The binder covers a mostly helical surface of a Bacillus TetR-type transcriptional regulator (C-terminal Firmicutes-type domain-containing protein), where aromatic and aliphatic side chains lie among charged ones. It is a 76-residue minibinder that meets this surface mainly with its first and third helices.

Target sequence: MVHRTTFYKHFEDKDALLAFGFEKYQEEASTIPLLDRLSKPFQVMEQFLHQKEISEIFESQIDDEQFSKFVHSHTREMKKQENQELNRICKSHTLPDELIIEFYSGVITTLSAWWFQKKKSVSAEEMDRYFQQMID

Starting binder: SSSEERKEVMELASIIKAIAYMFIFMNGDSKDNKKLIKLLEKVEKIADKGEDNLTDEEVDELWDLLGEIAEILKKQ

Folding the sequences together gives this model.
């Protein structure tokens, strides 16, 4: 009881700890140019989670709903910043901003799930090539 | 400590370990990183014994280690 408090005085629960980790990932990712973050999401993610052990721990501890919320939150934040890729998609297709956010985020989560199912057998660069073809 | 508590502390240890290694990798050589590495080594040594093989004292030590790591991470 007393010893559990030494941890829980910092984090209310497991979800708070995970949210903290995702927040710190977003802060560090902001040092990468916005165009690269938007156009090469898999290579950017690999830059911060390239250790196989680290990647496997995050994948084993996060469910699909938490991952989807993370991707949506990250995409919405990038949309608030002016960006050429999301603005291009919006203007090119005359679609609502919310639909573009859902589409962009959905492609990333779909490709991430497929990549994991394939045991990450292709490179992050190849995943970004697939991503670019899908959002084209 | 109960079986639920052991599962709880082991799960949190896995998550915080991943976050701490991410910090260490990104921030390079620093005084806080050296402290994190030492704390993580202690966590791994206890956690490698397996959830079912921990003594009550080892569970308490894990909680304290996680608290120390959490404090360092939140100062970053």
């Amino acid at each position: 009881m007393v010893h559990r408090t030494t941890f829980y005085k910092h984090f209310e629960d497991k979800d708070a700890l995970l949210a903290f980790g995702f927040e710190k990932y977003q802060e560090e990712a902001s040092t990468i140019p916005l165009l690269d973050r938007l156009s090469k999401p898999f290579q950017v993610m690999e830059q911060f989670l390239h250790q196989k052990e680290i990647s496997e721990i995050f994948e084993s501890q996060i469910d699909d709903e938490q991952f989807s919320k993370f991707v949506h939150s990250h995409t919405r934040e990038m949309k608030k910043q002016e960006n050429q890729e999301l603005n291009r998609i919006c203007k090119s297709h005359t679609l609502p901003d919310e639909l573009i956010i859902e589409f962009y985020s959905g492609v990333i989560t779909t490709l991430s799930a497929w990549w994991f199912q394939k045991k990450k057998s292709v490179s992050a660069e190849e995943m970004d090539r697939y991503f670019q073809q899908m959002i084209d | 400590s109960s079986s639920e508590e052991r599962k709880e502390v082991m799960e949190l240890a896995s998550i915080i370990k991943a976050i701490a290694y991410m910090f260490i990798f990104m921030n390079g050589d620093s005084k806080d990183n050296k402290k994190l590495i030492k704390l993580l080594e202690k966590v791994e040594k206890i956690a490698d014994k397996g959830e079912d093989n921990l003594t009550d004292e080892e569970v308490d030590e894990l909680w304290d280690l996680l608290g120390e790591i959490a404090e360092i991470l939140k100062k970053q």

All structures and binding effects here are computed predictions; none has been measured. Each variant is made from the running best and compared with it. Swaps always lie in the binder, and the partners they touch belong to the target.

The opening variant combines p.Ile15Asn and p.Ile19Leu in the first helix. Ile15 rests against target Lys14, Leu17, Leu18 and Gln61, and Ile19 against Leu17, Phe20 and Gly21. Predicted affinity is sharply reduced. The pose shifts, Asn15 keeps only Lys14, and Leu19 trades Phe20 for Phe70. A polar amide probably suits the leucine patch poorly, though either swap could be responsible.

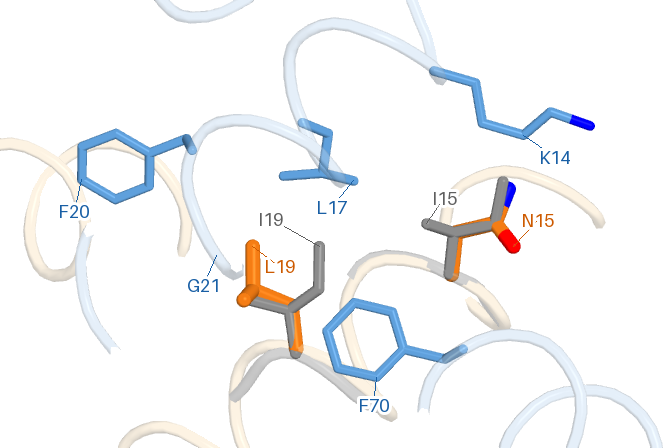
p.Ile15Asn and p.Ile19Leu near target Lys14, Leu17 and Phe20, with the old binder laid onto the new pose, old side chains gray, new ones orange and target residues blue. Each close-up shows one of several predicted models, with close polar atoms joined by dashes; some don't hold up in repeat predictions, and the text doesn't count them.

In the third helix, p.Trp63Ser, p.Gly67Leu and p.Ala70Leu come together. Trp63 spans target His3, Arg4, Phe7 and Tyr8, Gly67 makes a backbone hydrogen bond to His10, and Ala70 touches His10 and Phe11. We'd expect binding far weaker than the running best's. Ser63 retains only Phe7, and Leu67 meets His10 without the bond. Lost nonpolar cover and added bulk at close quarters are both plausible causes.

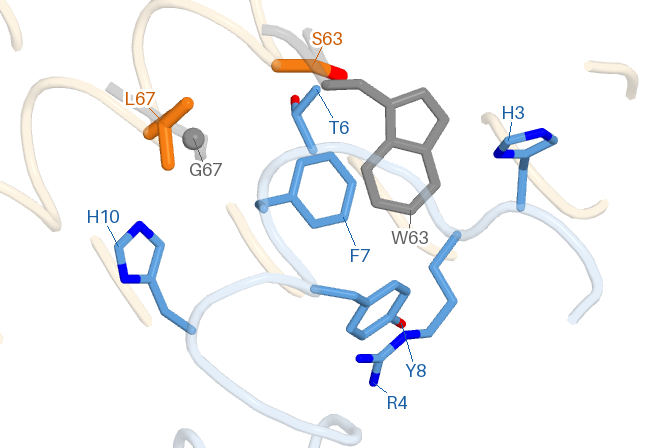
p.Trp63Ser and p.Gly67Leu near target Arg4, Phe7, Tyr8 and His10.

The pair p.Met22Ser and p.Gly67Ala replaces a methionine lying on target Tyr25 and the same glycine. In the model, the binder is about as sticky as before. Ser22 only grazes Ile54, while Ala67 keeps the His10 bond and adds Thr6 and Phe7. A methyl group evidently fits here, and may offset the loss at 22.

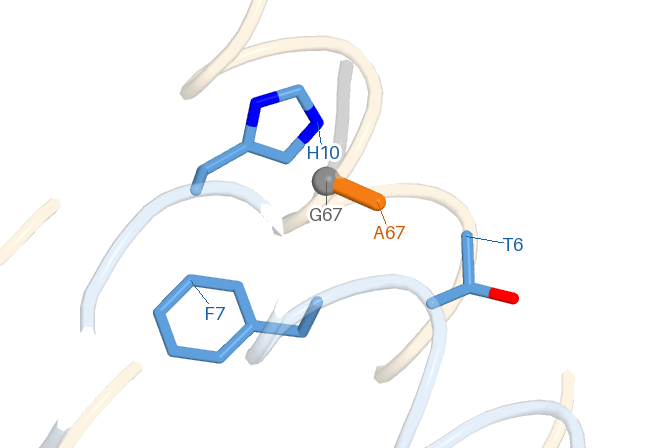
p.Gly67Ala beside target Thr6, Phe7 and His10.

Three charges arrive with p.Ser14Lys, p.Ala18Lys and p.Leu66Glu. Ser14 brushes target Ile57 and Gln61, Ala18 sits against Ile57 and Phe58, and Leu66 against Phe7. Computed affinity drops. Lys14 finds no lasting partner, Lys18 turns to hydrogen-bond with the Gln61 backbone, and Glu66 scarcely reaches Phe7. Charges are likely poor substitutes for the nonpolar contacts at 18 and 66.

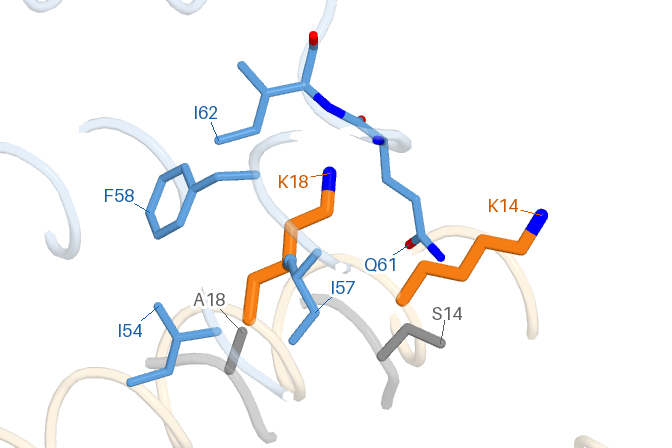
p.Ala18Lys and p.Ser14Lys near target Ile57, Phe58 and Gln61.

With p.Phe25Leu and p.Trp63Leu, leucines replace a ring touching target His50 and the tryptophan spanning His3, Arg4, Phe7 and Tyr8. Expected binding is stronger, and this variant becomes the running best. Leu25 has no stable partner, Leu63 keeps Phe7 and Tyr8, and binder Ala18 gains target Glu53. Contacts are mostly lost, so they do not explain the improvement.

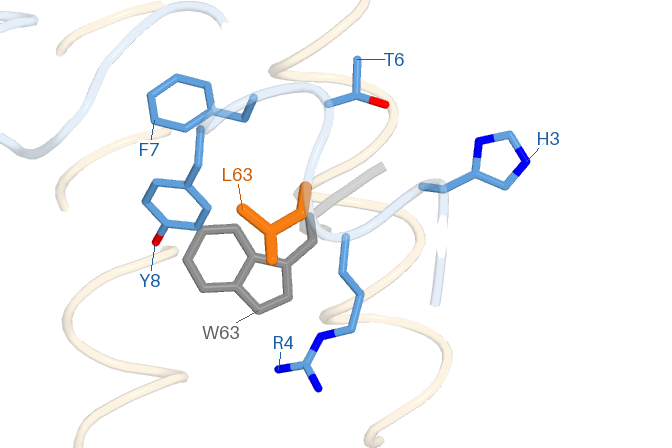
p.Trp63Leu near target His3, Arg4, Phe7 and Tyr8.

Next, p.Leu25Ile and p.Glu71Ile alter the unengaged Leu25 and a glutamate resting on target His10. The modelled binder is no more or less sticky. Ile25 reaches Gln51, and Ile71 touches Thr6 and His10. Nonpolar contact with these polar partners seems to offer little.

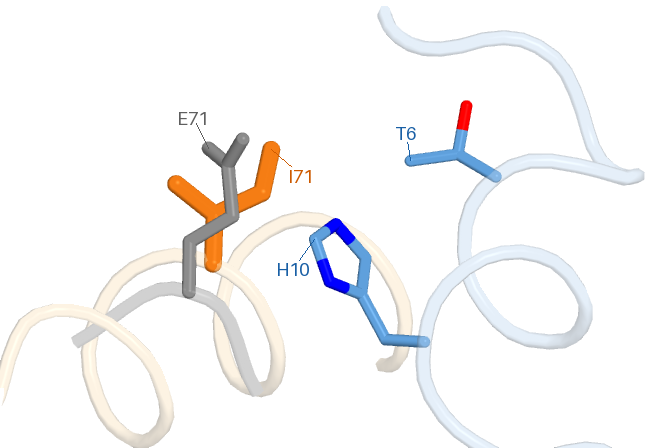
p.Glu71Ile beside target Thr6 and His10.

The swaps p.Ile19Tyr and p.Lys74Thr change residues on either side of target Phe20: Ile19 also touches Leu17 and Gly21, and Lys74 touches His10 and Phe11. Predicted affinity is reduced. Both new residues keep those partners, with Tyr19 adding hydrogen bonds to the Leu17 and Leu18 backbone and Thr74 one to His10. Binder Ala18 loses target Ile54, suggesting that the bulky ring disturbs the helix's seating.

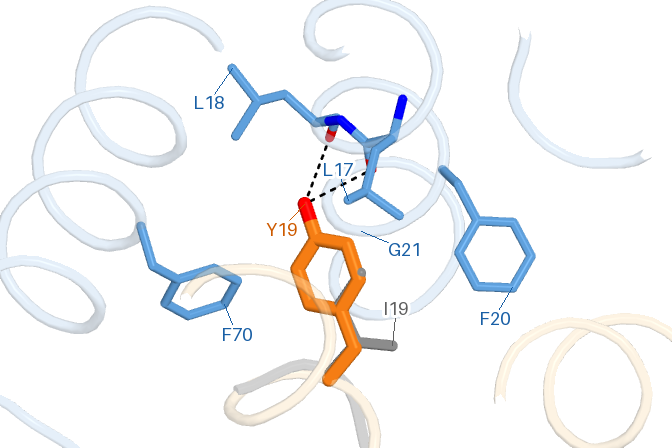
p.Ile19Tyr near target Leu17, Leu18, Phe20 and Gly21, with the old binder laid onto the new pose.

Another variant joins p.Ser14Trp and p.Ala18Ser. Ser14 skims target Ile57, and Ala18 now nestles against Glu53 and Ile54. We'd expect weaker binding than the running best's. Trp14 leans on Glu56, while Ser18 bonds to the Glu53 backbone and exchanges Ile54 for Ile57. Position 18 may prefer a nonpolar methyl, although the tryptophan could share the cost.

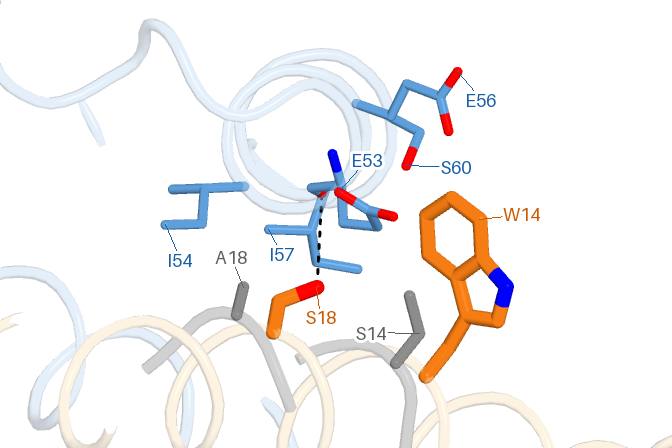
p.Ala18Ser and p.Ser14Trp near target Glu53, Ile54, Glu56 and Ile57.

In the third helix, p.Asp60Thr and p.Leu63Phe replace a salt bridge to target Arg4 and the leucine on Phe7 and Tyr8. Modelled stickiness hardly changes. Thr60 bonds to the His3 backbone, and Phe63 meets Val2, Arg4 and Tyr8. Binder Glu8 takes over the Arg4 salt bridge, perhaps making this an even exchange.

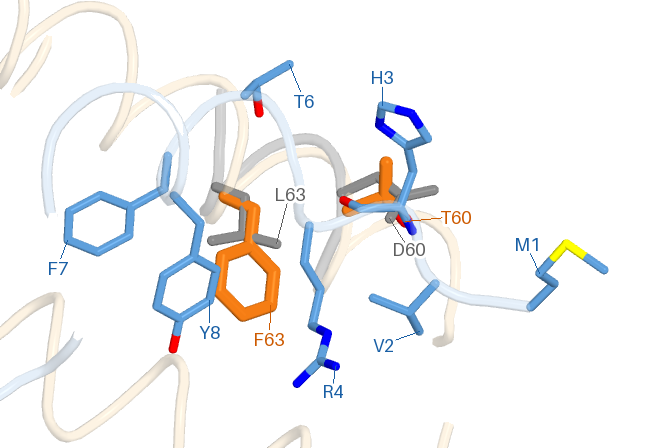
p.Leu63Phe and p.Asp60Thr near target Val2, His3, Arg4 and Tyr8.

The same two residues, with the same partners, undergo p.Asp60Asn and p.Leu63Tyr. Computed affinity is essentially unchanged. Asn60 touches target His3, and Tyr63 lies along His3 and Arg4, hydrogen-bonding to the latter. The target's N-terminal end appears to accept different arrangements without rewarding them.

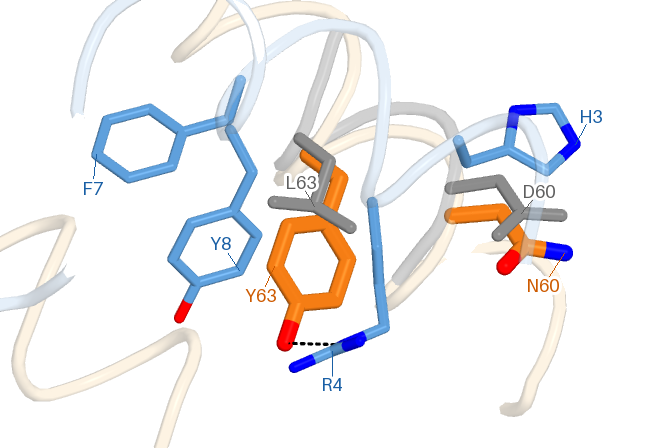
p.Leu63Tyr and p.Asp60Asn near target His3, Arg4, Phe7 and Tyr8.

The combination of p.Leu25Glu and p.Lys74Leu changes the idle Leu25 and the lysine lying across target His10, Phe11 and Phe20. We'd expect stronger binding, and both swaps are carried forward. Glu25 hydrogen-bonds to Gln51, and Leu74 keeps the lysine's partners. Each plausibly matches its surroundings better, a carboxylate at a polar loop and a hydrocarbon among rings, but their effects are not separated.

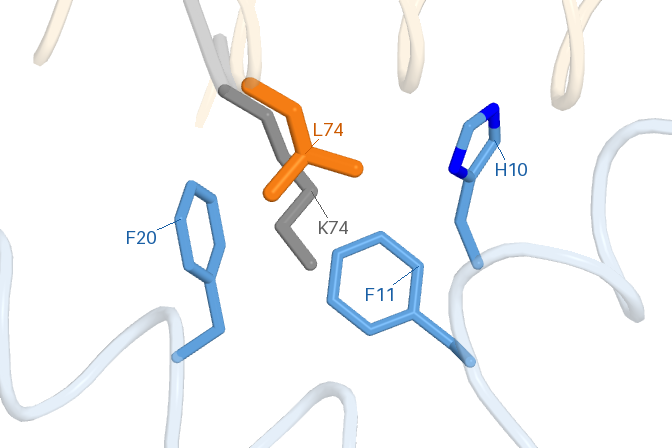
p.Lys74Leu against target His10, Phe11 and Phe20.

Larger rings enter with p.Ile16Trp and p.Met22Tyr. Ile16 touches target Phe7 and Leu17, and Met22 now touches Lys24, Tyr25 and Ile54. The binder is predicted to be about equally sticky. Trp16 adds Phe11 and Phe20, while Tyr22 keeps Ile54 and moves to Glu28 and Phe48. Binder Met26 loses target Glu28 and other contacts lapse, which may cancel the gains.

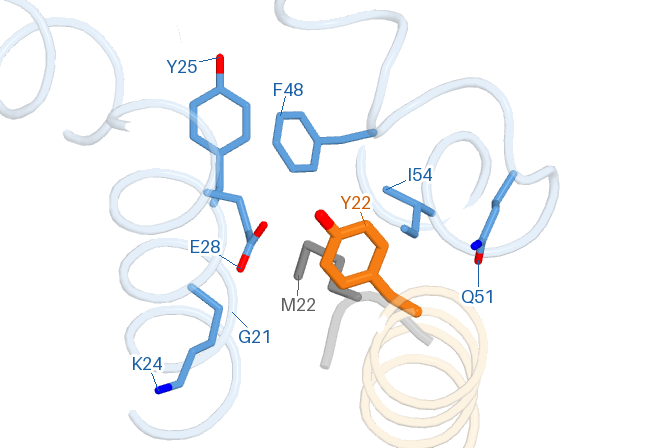
p.Met22Tyr near target Tyr25, Glu28, Phe48 and Ile54.

The trio p.Ser14Lys, p.Leu63Trp and p.Leu73Val alters a serine grazing target Ile57 and Gln61, a leucine on Tyr8 and another on Phe20. Predicted affinity stays about level. Lys14 only brushes Ile57, Trp63 recovers its original broad footprint, and Val73 holds Phe20. Since Lys14 is tolerated here, its earlier setback more likely came from positions 18 or 66.

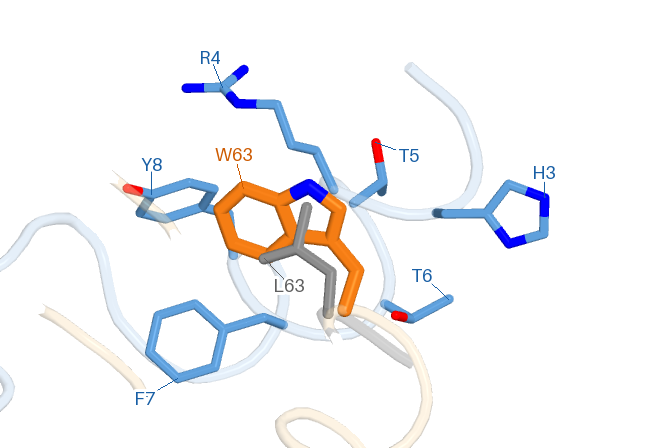
p.Leu63Trp near target His3, Arg4, Phe7 and Tyr8.

Methionines come in through p.Glu8Met and p.Ile15Met. Glu8 hydrogen-bonds to target Tyr8, and Ile15 sits among Lys14, Leu17, Leu18, Ile57 and Gln61. Expected binding is weaker than the running best's. Met8 holds nothing consistently, and Met15 loses Ile57. The missing bond could be the reason, as could a flexible chain fitting less snugly than a branched one.

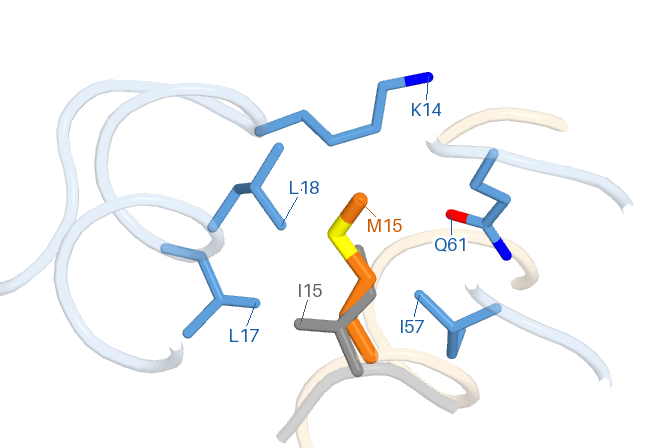
p.Ile15Met among target Lys14, Leu17, Leu18, Ile57 and Gln61.

A further variant carries p.Ile16Ala, p.Met22Phe and p.Asp60Asn. Ile16 touches target Phe7 and Leu17, Met22 touches Lys24, Tyr25 and Ile54, and Asp60 now lacks a regular partner. The modelled binder is stickier and becomes the running best. Ala16 just reaches Leu17 and Asn60 stays unengaged, while Phe22 keeps the methionine's partners and adds Glu28 and Phe48. A ring settling between target aromatics is a likely contributor, though no variant isolates it.

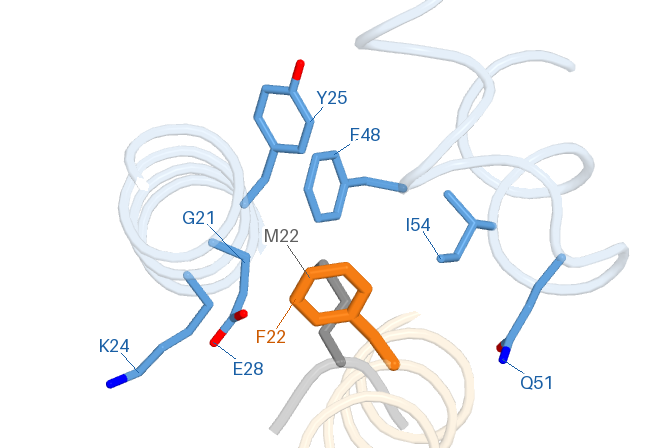
p.Met22Phe among target Lys24, Tyr25, Glu28, Phe48 and Ile54.

Then come p.Glu25Lys, p.Leu63Phe and p.Leu74Pro. Glu25 hydrogen-bonds to target His50 and Gln51, Leu63 touches Thr5 and Tyr8, and Leu74 covers His10, Phe11 and Phe20. Predicted affinity falls. Lys25 loses the bonds, Phe63 turns to His3 and Arg4, and Pro74, a poor helix former, only skims the rings. As Phe63 was tolerated before, the other swaps are the likelier causes.

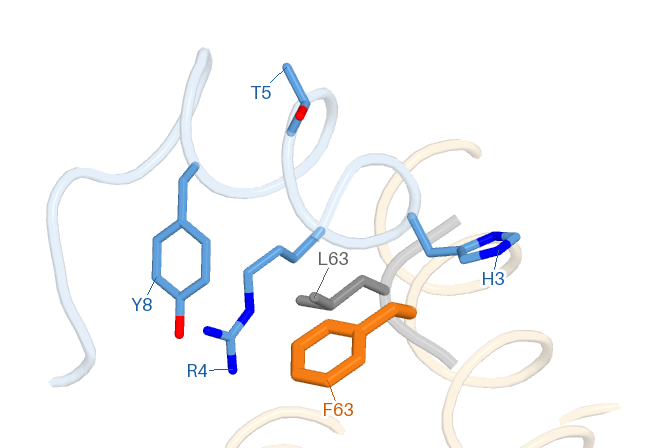
p.Leu63Phe near target His3, Arg4, Thr5 and Tyr8.

The overall best carries p.Ile16Ala, p.Met22Phe, p.Phe25Glu, p.Asp60Asn, p.Trp63Leu and p.Lys74Leu, and is predicted to bind far better than the starting design.

Final binder: SSSEERKEVMELASIAKAIAYFFIEMNGDSKDNKKLIKLLEKVEKIADKGEDNLTDEEVNELLDLLGEIAEILLKQ

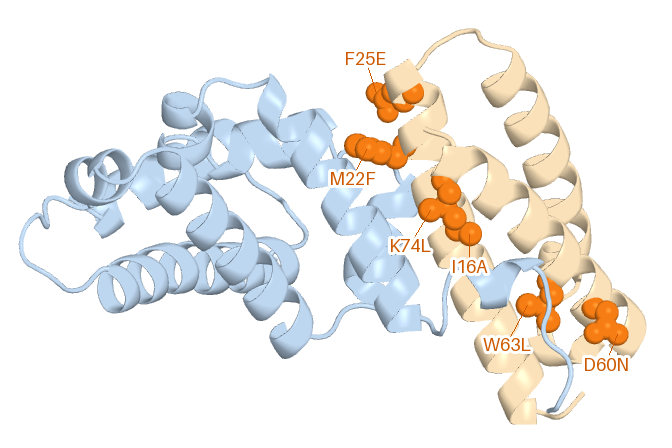
The whole final complex, with the target pale blue, the binder pale orange and side chains that differ from the start as orange spheres.

The predictions favor a nonpolar center with polar edges, with the caveat that every variant combines swaps. On the binder's first helix, that means Leu12 against target Phe7 and Tyr8, branched Ile15 and Ile19 around target Leu17, small Ala18 beside target Ile54, and Phe22 between target Tyr25 and Phe48. On the third, binder Leu66, Ala70, Leu73 and Leu74 cover target Phe7, Phe11 and Phe20, while leucine suffices at 63 and larger rings bring no clear benefit. At the edges, the favored design uses binder Glu8 and Glu25 to hydrogen-bond with target Tyr8 and the His50–Gln51 loop.

The changes to avoid, judging from the variants predicted to bind less well, are polar or charged side chains at binder positions 15, 18 and 66, reshaping at 19, serine at 63 with bulk at 67 and 70, proline at 74, and loss of the edge hydrogen bonds. Extra contacts alone do not reliably improve predicted binding.